User: The target is the NIPSNAP domain-containing protein from Nocardia nova.

Target sequence: MTNPIRGPGLRRLHANPHAATSVRRPAPYPAVAAIDRDRTMSDRRQYEIRRYRATPGQMGALLQRFRTHTAAILDRHMIRSVGYWVEHDDPDVLVYLVVHDGDPATNWSGFYADRDWIRAKEESEKAAGCALTTEVRTTMLSPVTGLPPFDSV

Starting nanobody, numbered sequentially: QVQLQESGGGLVQAGGSLRLSCAASGSISNFHMIGWYRQAPGKQRELVAAIMDDGLLVYANSVKGRFTISRDNAANTVYLQMNSLKPEDTAVYYCNVEKYGGGTGTQNYWGQGTQVTVSS

Predicted complex (target, then binder):
């Protein structure tokens, strides 16, 4: 319960985050190529699943920050929310899926430098007396064709 | 337990360059975000540049293309190369490390700041 990782025995989903290789960076999808307009409803956008471990007792505050600030700020930086869930077996883990319009690196750069985000983070943490999360894990995802989309469930 | 010390600030003419260094005295390998903030008198502190734990580099729009953040893991040091400096870049620059917490939330460590003054 005091360990920030409750899952499969790894402290993080990613290996040690070295800057040397950028091995953890998702490969950017190719620059916009000529003739991509023939792909009508093909989803070429990159998706990103994010796992936040809430500080014990702070899931309510974390969700409230998302409702009142974070989700809207994400959206204006082309990081569109697809869905938000809490893990069945671990009520301190928030999982959410976003889709990027455009380059994820550009989008996150804009989000993290956004003054409203910086203020919301600072104010929410001051009100809570602590940070709202203990850990963040992310995975970039590419759509797979030929399988049912999640909205057909 | 991380202590951070900034250096490399000073007075510089517009168009000039400075390189800021942030030396850490403890491990900064288990981090969410490492970076530089700045605060001018009477203004909100703002993010300048950061390295995320997955290697993503973050820049404020006002510095993109002019500033470069980098890290030397062997020296346990984070750098901010600032080129084409403008009077609007005048501020106290703070190094920050946000480390993952072991159940008590992420922990923020701040340096004392280094003054950068860009004269017109």

All structures and binding outcomes here are computed, not measured.

The first round mutates the binder's F to L at position 31 in CDR1 and G to F at 102 in CDR3. Neither original residue touches the target consistently. Are these worth keeping?

Model: No, predicted binding declines sharply. Neither replacement finds a steady contact, the pose shifts, and binder H32 leaves target V136. The cause is unclear.

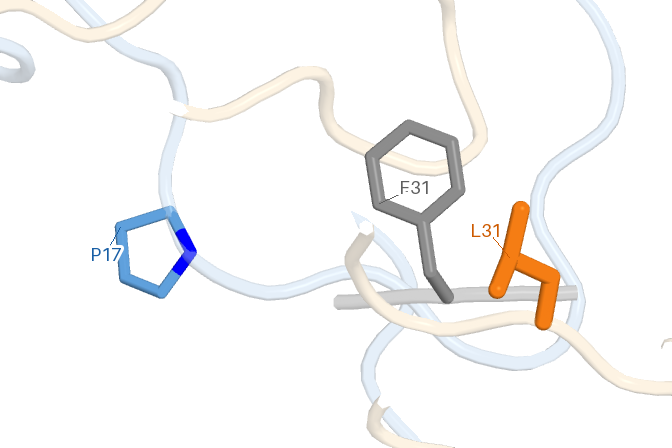
F to L at 31 near target P17, with old side chains gray, new ones orange and target residues blue. Throughout, dashed lines are the polar contacts of just the one model drawn; some don't hold up in repeat predictions, and the text doesn't count them.

User: Could G to L at 55 in CDR2, with Y to R at 100 in CDR3, boost affinity? G55 has no stable contact; Y100 packs against target E135 and V136, hydrogen-bonding to the latter's backbone.

Model: No, predicted binding drops steeply, and no reliable pose emerges. Arginine may sit poorly near target R137, though either mutation could be responsible.

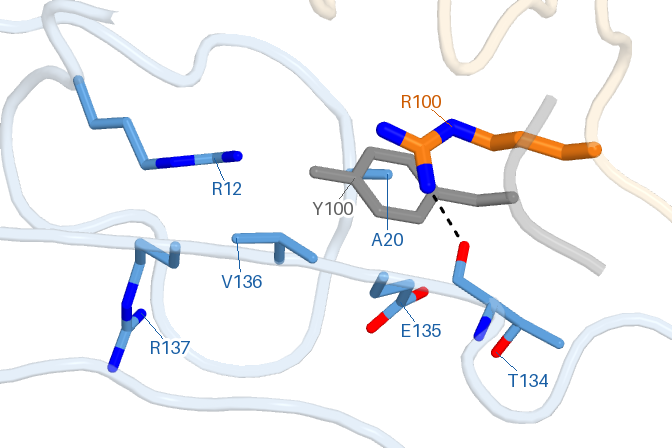
Y to R at 100, with target E135, V136 and R137.

User: Does L to Q at 56 in CDR2, with Y to E at 100, help, or is it a liability? L56 rests against target A105 and W108, and Y100 against the E135–V136 strand.

Model: It's a serious predicted liability, with no dependable pose. Polar glutamine may suit that hydrophobic helix patch poorly.

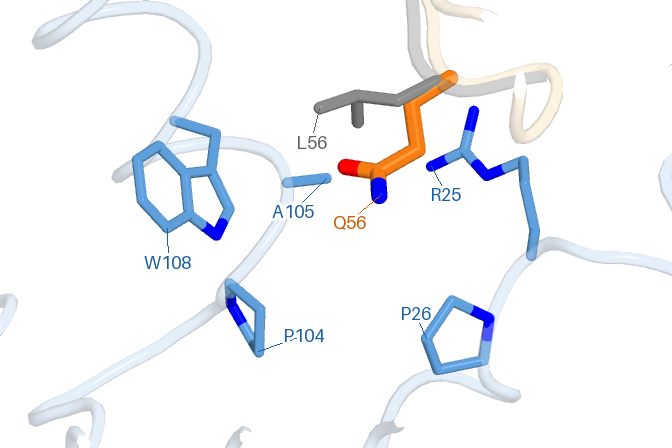
L to Q at 56, overlaid on the earlier pose, with target A105 and W108.

User: Categorise N to R at 30 in CDR1, with G to R at 102. Neither original residue has a lasting contact.

Model: Predicted affinity-enhancing, so this becomes the template. Neither arginine binds steadily, but the pose shifts: binder H32 and M33 meet target Y112, and Q44 packs against target R115. The benefit seems indirect.

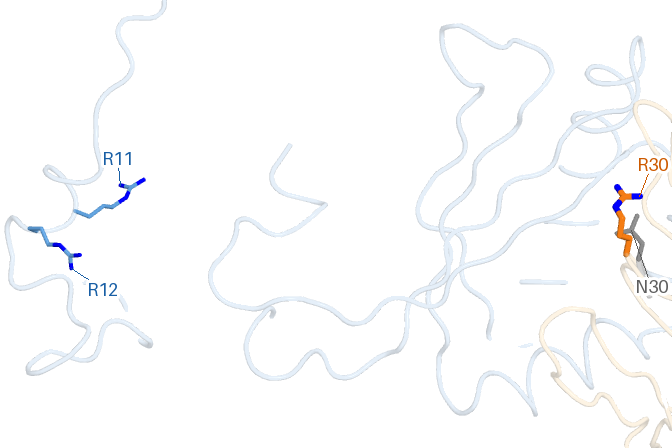
N to R at 30, with target R11 and R12.

User: Would M to L at 33, L to F at 56 and L to R at 57 be worth adopting? M33 contacts target Y112, L56 contacts A105 and W108, and L57 grazes S109.

Model: No, computed binding falls heavily, and the placement is uncertain. Reshaping these residues together may spoil the fit against the helix.

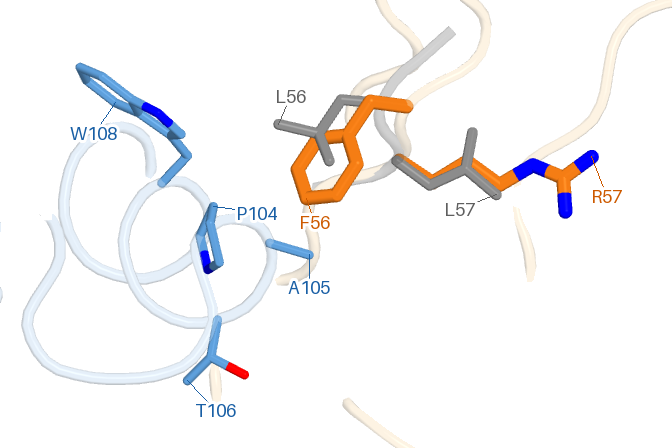
L to F at 56 and L to R at 57, overlaid on the earlier pose, with target A105 and W108.

User: Could E to D at 98 and G to L at 101 strengthen binding? In CDR3, E98 salt-bridges target K121 near the like-charged E125, and G101 pairs backbones with target T134.

Model: No, predicted binding weakens greatly, without a trustworthy pose. Shorter aspartate may miss K121, or leucine may hinder the backbone pairing.

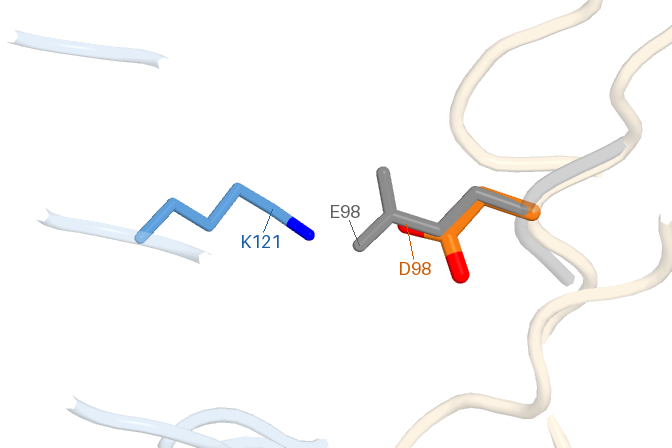
E to D at 98, overlaid on the earlier pose, with target K121.

User: Is M to W at 52 in CDR2, with Y to N at 100, an improvement or a liability? M52 leans on target Y112, and Y100 on E135 and V136.

Model: A major predicted liability, with no convincing pose. Tryptophan may crowd Y112, while asparagine offers less packing surface.

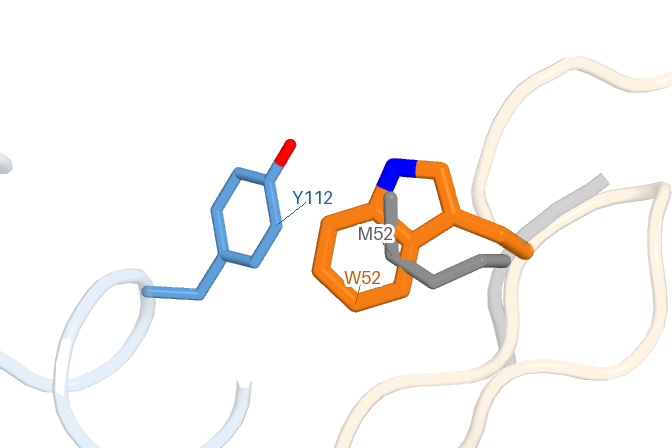
M to W at 52, overlaid on the earlier pose, with target Y112.

User: Categorise L to I at 56 with V to A at 58. L56 covers target A105 and W108; V58 covers S109 and Y112.

Model: Strongly affinity-reducing in the prediction, and the pose is unresolved. Altered branching and a smaller side chain probably loosen the helix packing.

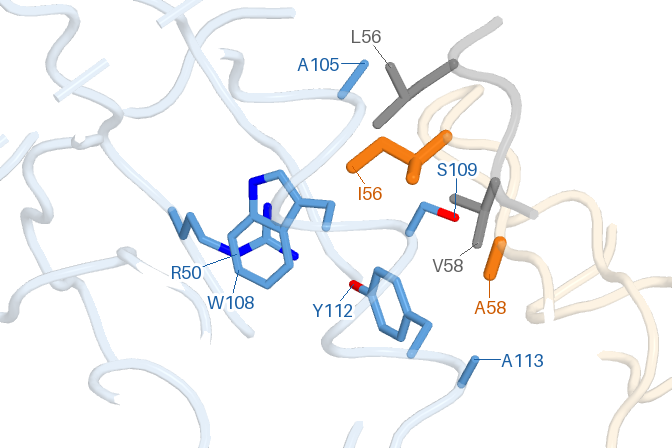
L to I at 56 and V to A at 58, with target A105, W108, S109 and Y112.

User: Are M to L at 52 and G to S at 103 worth keeping? M52 packs against target Y112, while G103 in CDR3 brushes P56 and T134.

Model: Yes, predicted binding improves, and both join the template. In a shifted pose, L52 still meets Y112 and S103 skims target T55 and P56. Leucine may fit the ring well, but neither mutation is isolated.

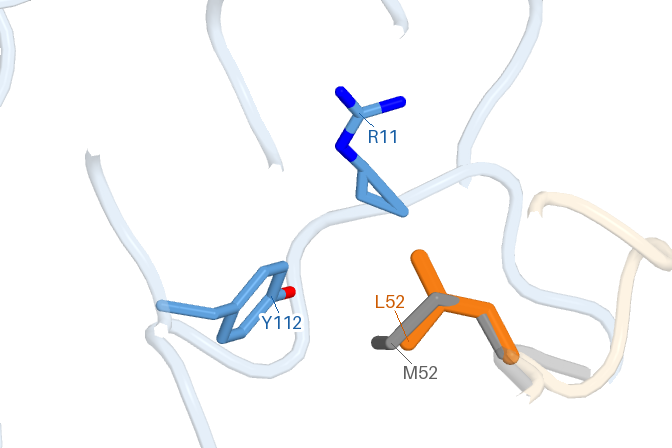
M to L at 52, the old binder overlaid on the new pose, with target R11 and Y112.

User: Could H to E at 32 and L to I at 56 raise affinity? H32 now contacts target Y112, and L56 contacts R24, A105 and W108.

Model: No, predicted affinity falls sharply. E32 only grazes target V136, I56 keeps A105 and W108 but loses R24, and binder V58 trades W108 for Y112. Losing histidine's ring packing may contribute.

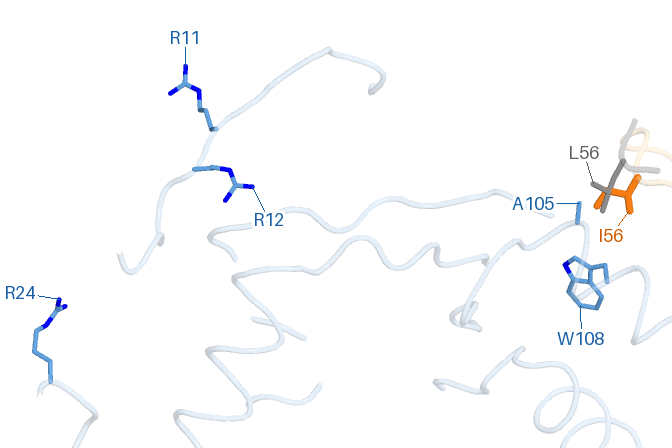
L to I at 56, with target R24, A105 and W108.

User: Does H to E at 32 with Y to E at 100 help or hurt? H32 sits against target Y112, and Y100 against E135 and V136.

Model: It hurts predicted binding badly. The pose moves, neither glutamate holds a contact, and binder T106 stops packing against target T134. Two ring contacts apparently go unreplaced.

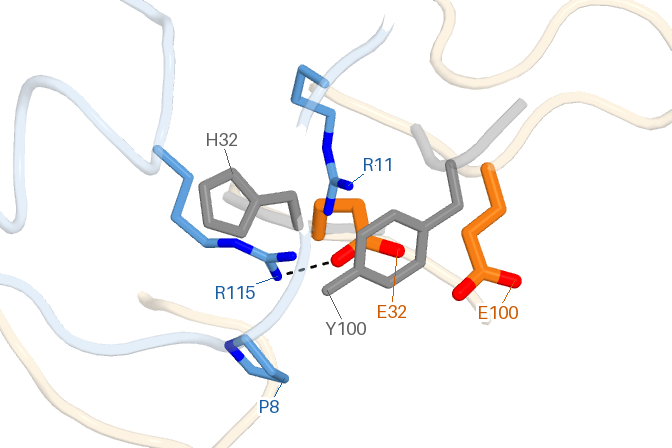
H to E at 32 and Y to E at 100, the old binder overlaid on the new pose, with target P8, R11 and R115.

User: Categorise D to N at 53 in CDR2 with T to H at 106 in CDR3. D53 brushes target V136; T106 pairs backbones with T133 and packs against T134.

Model: Predicted affinity-neutral, so the template stands. In a shifted pose, H106 keeps those contacts and adds hydrogen bonds to target T133 and the E135 backbone. Binder D54 hydrogen-bonds to target T138 but nears E48, whose like charge may offset the gains.

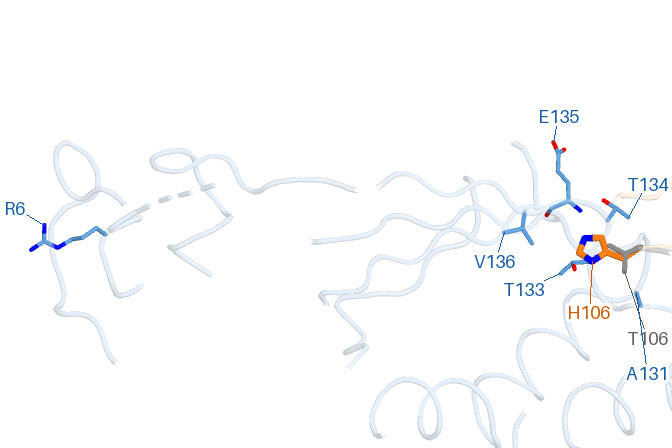
T to H at 106, with target T133, T134 and E135.

User: Would V to I at 58, Y to E at 100 and T to S at 106 be worth adopting? V58 contacts target W108 and S109, Y100 contacts E135 and V136, and T106 contacts T133 and T134.

Model: No, modelled binding declines steeply. The pose shifts and I58 adds Y112, but S106 loses the T134 packing. E100 lies near target E135 without a positive partner, so repulsion may matter.

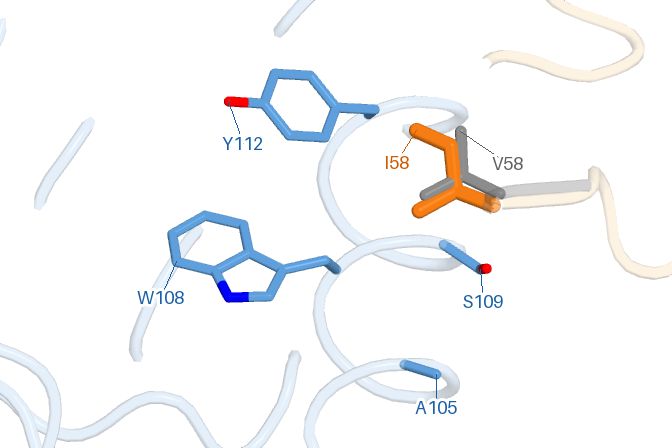
V to I at 58, with target W108, S109 and Y112.

User: Could G to D at 55 and Y to V at 100 boost binding? G55 skims target V23 and R24; Y100 still lies along E135 and V136.

Model: No, predicted binding is far weaker, with no credible pose. Valine cannot make tyrosine's side-chain hydrogen bond, and CDR2 may need glycine's flexibility.

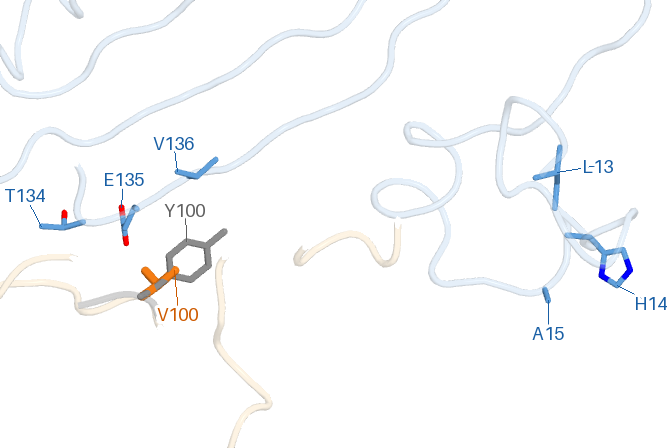
Y to V at 100, with target T134, E135 and V136.

User: Do D to G at 53, Y to E at 100 and T to N at 106 improve binding, or are they a liability? D53 grazes target V136, Y100 holds E135 and V136, and T106 holds T133 and T134.

Model: They improve predicted binding and enter the template. In the shifted pose, E100 remains beside E135 but salt-bridges target R137. N106 preserves threonine's contacts, G53 has no steady partner, and binder D54 meets target T138, although G101 loses its backbone bond. The salt bridge, unseen in earlier E100 variants, may depend on the accompanying mutations.

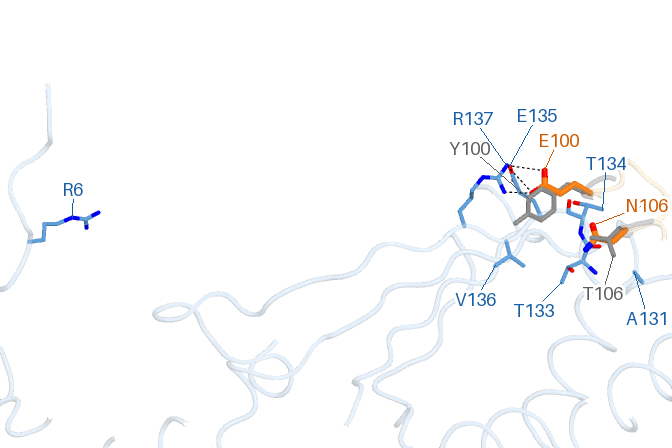
Y to E at 100 and T to N at 106, with target T133, T134, E135 and R137.

User: Categorise L to N at 52 with G to Y at 105 in CDR3. L52 packs against target Y112; G105 lightly touches T55, A131, T133 and T134.

Model: Predicted to be strongly affinity-reducing, with no settled pose. Asparagine may pack poorly against Y112, and tyrosine may not fit where glycine did.

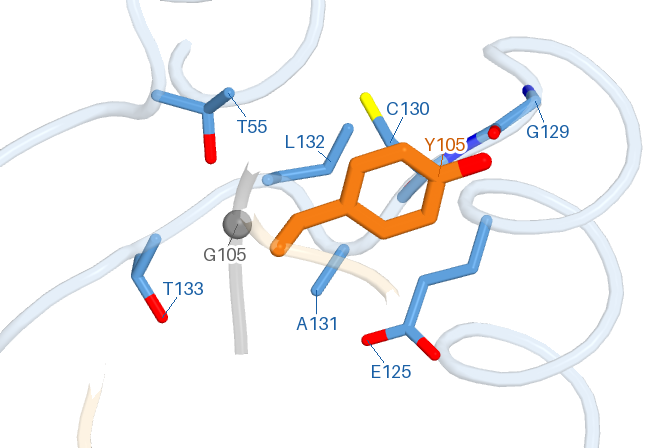
G to Y at 105, overlaid on the earlier pose, with target T55, A131 and T133.

User: Are L to D at 52, T to G at 104 and G to E at 105 worth keeping? L52 contacts target Y112, while T104 and G105 skim the loops around T55 and A131.

Model: No, computed binding drops greatly, and no pose is reliable. Burying charge against Y112 or those loops is plausibly costly.

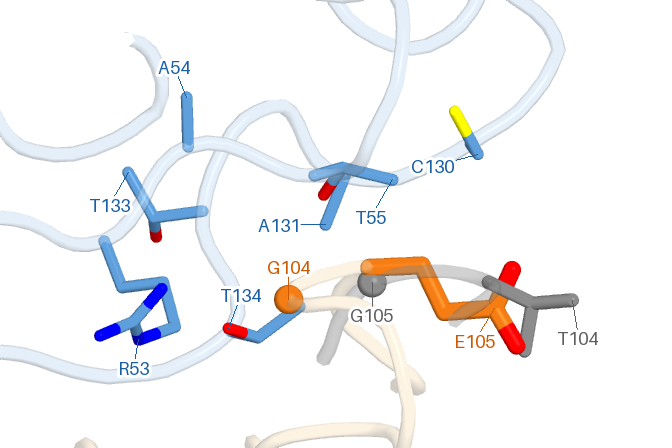
T to G at 104 and G to E at 105, overlaid on the earlier pose, with target T55, C130 and A131.

User: Could D to L at 54, E to R at 98 and G to T at 105 increase affinity? D54 contacts target T138, E98 salt-bridges K121, and G105 brushes the A131 loop.

Model: No, predicted affinity falls heavily, leaving the placement uncertain. Arginine would face positive K121, though the other mutations may contribute.

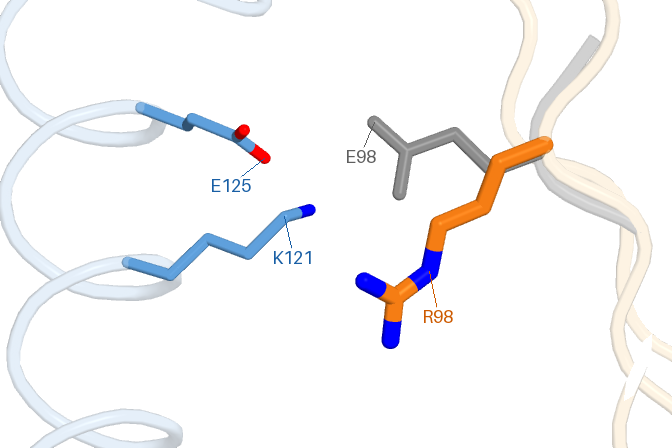
E to R at 98, overlaid on the earlier pose, with target K121 and E125.

User: Which design is best overall, and what does this target want?

Model: The best carries R30, L52, G53, E100, R102, S103 and N106. It has a confidently modelled interface and is predicted to bind far better than the starting nanobody.

Its sequence: QVQLQESGGGLVQAGGSLRLSCAASGSISRFHMIGWYRQAPGKQRELVAAILGDGLLVYANSVKGRFTISRDNAANTVYLQMNSLKPEDTAVYYCNVEKEGRSTGNQNYWGQGTQVTVSS

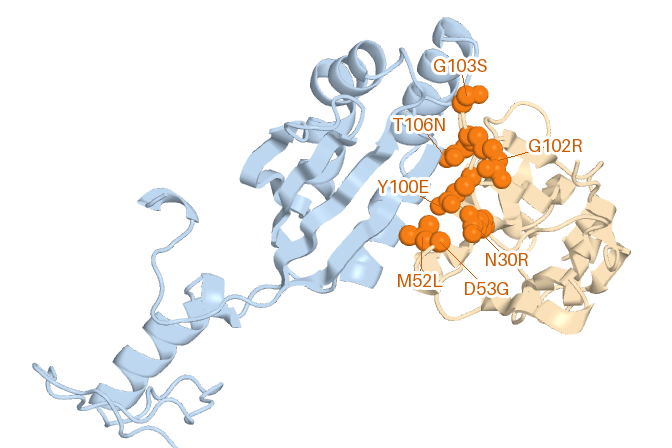
The whole final complex, target pale blue and binder pale orange, with mutated side chains as orange spheres.

The predictions favor moderately sized hydrophobic residues against the target's helix: binder M33, L47, L52 and V58 around Y112, and L56 on A105 and W108. Acidic binder residues suit the target's positive charges, with E46 facing R115 and E98 facing K121, while Q44 hydrogen-bonds to R119.

Along the target's strand, they favor binder H32 on V136 and a residue at 106, such as threonine or asparagine, that pairs backbones with T133 and packs against T134. Position 100 suits tyrosine, or glutamate when it reaches R137.

They disfavor polar or very bulky residues at 52, glutamate at 32, and replacing L56, E98 or the glycines at 55, 101 and 105. Every round combined mutations, so these individual preferences remain inferences.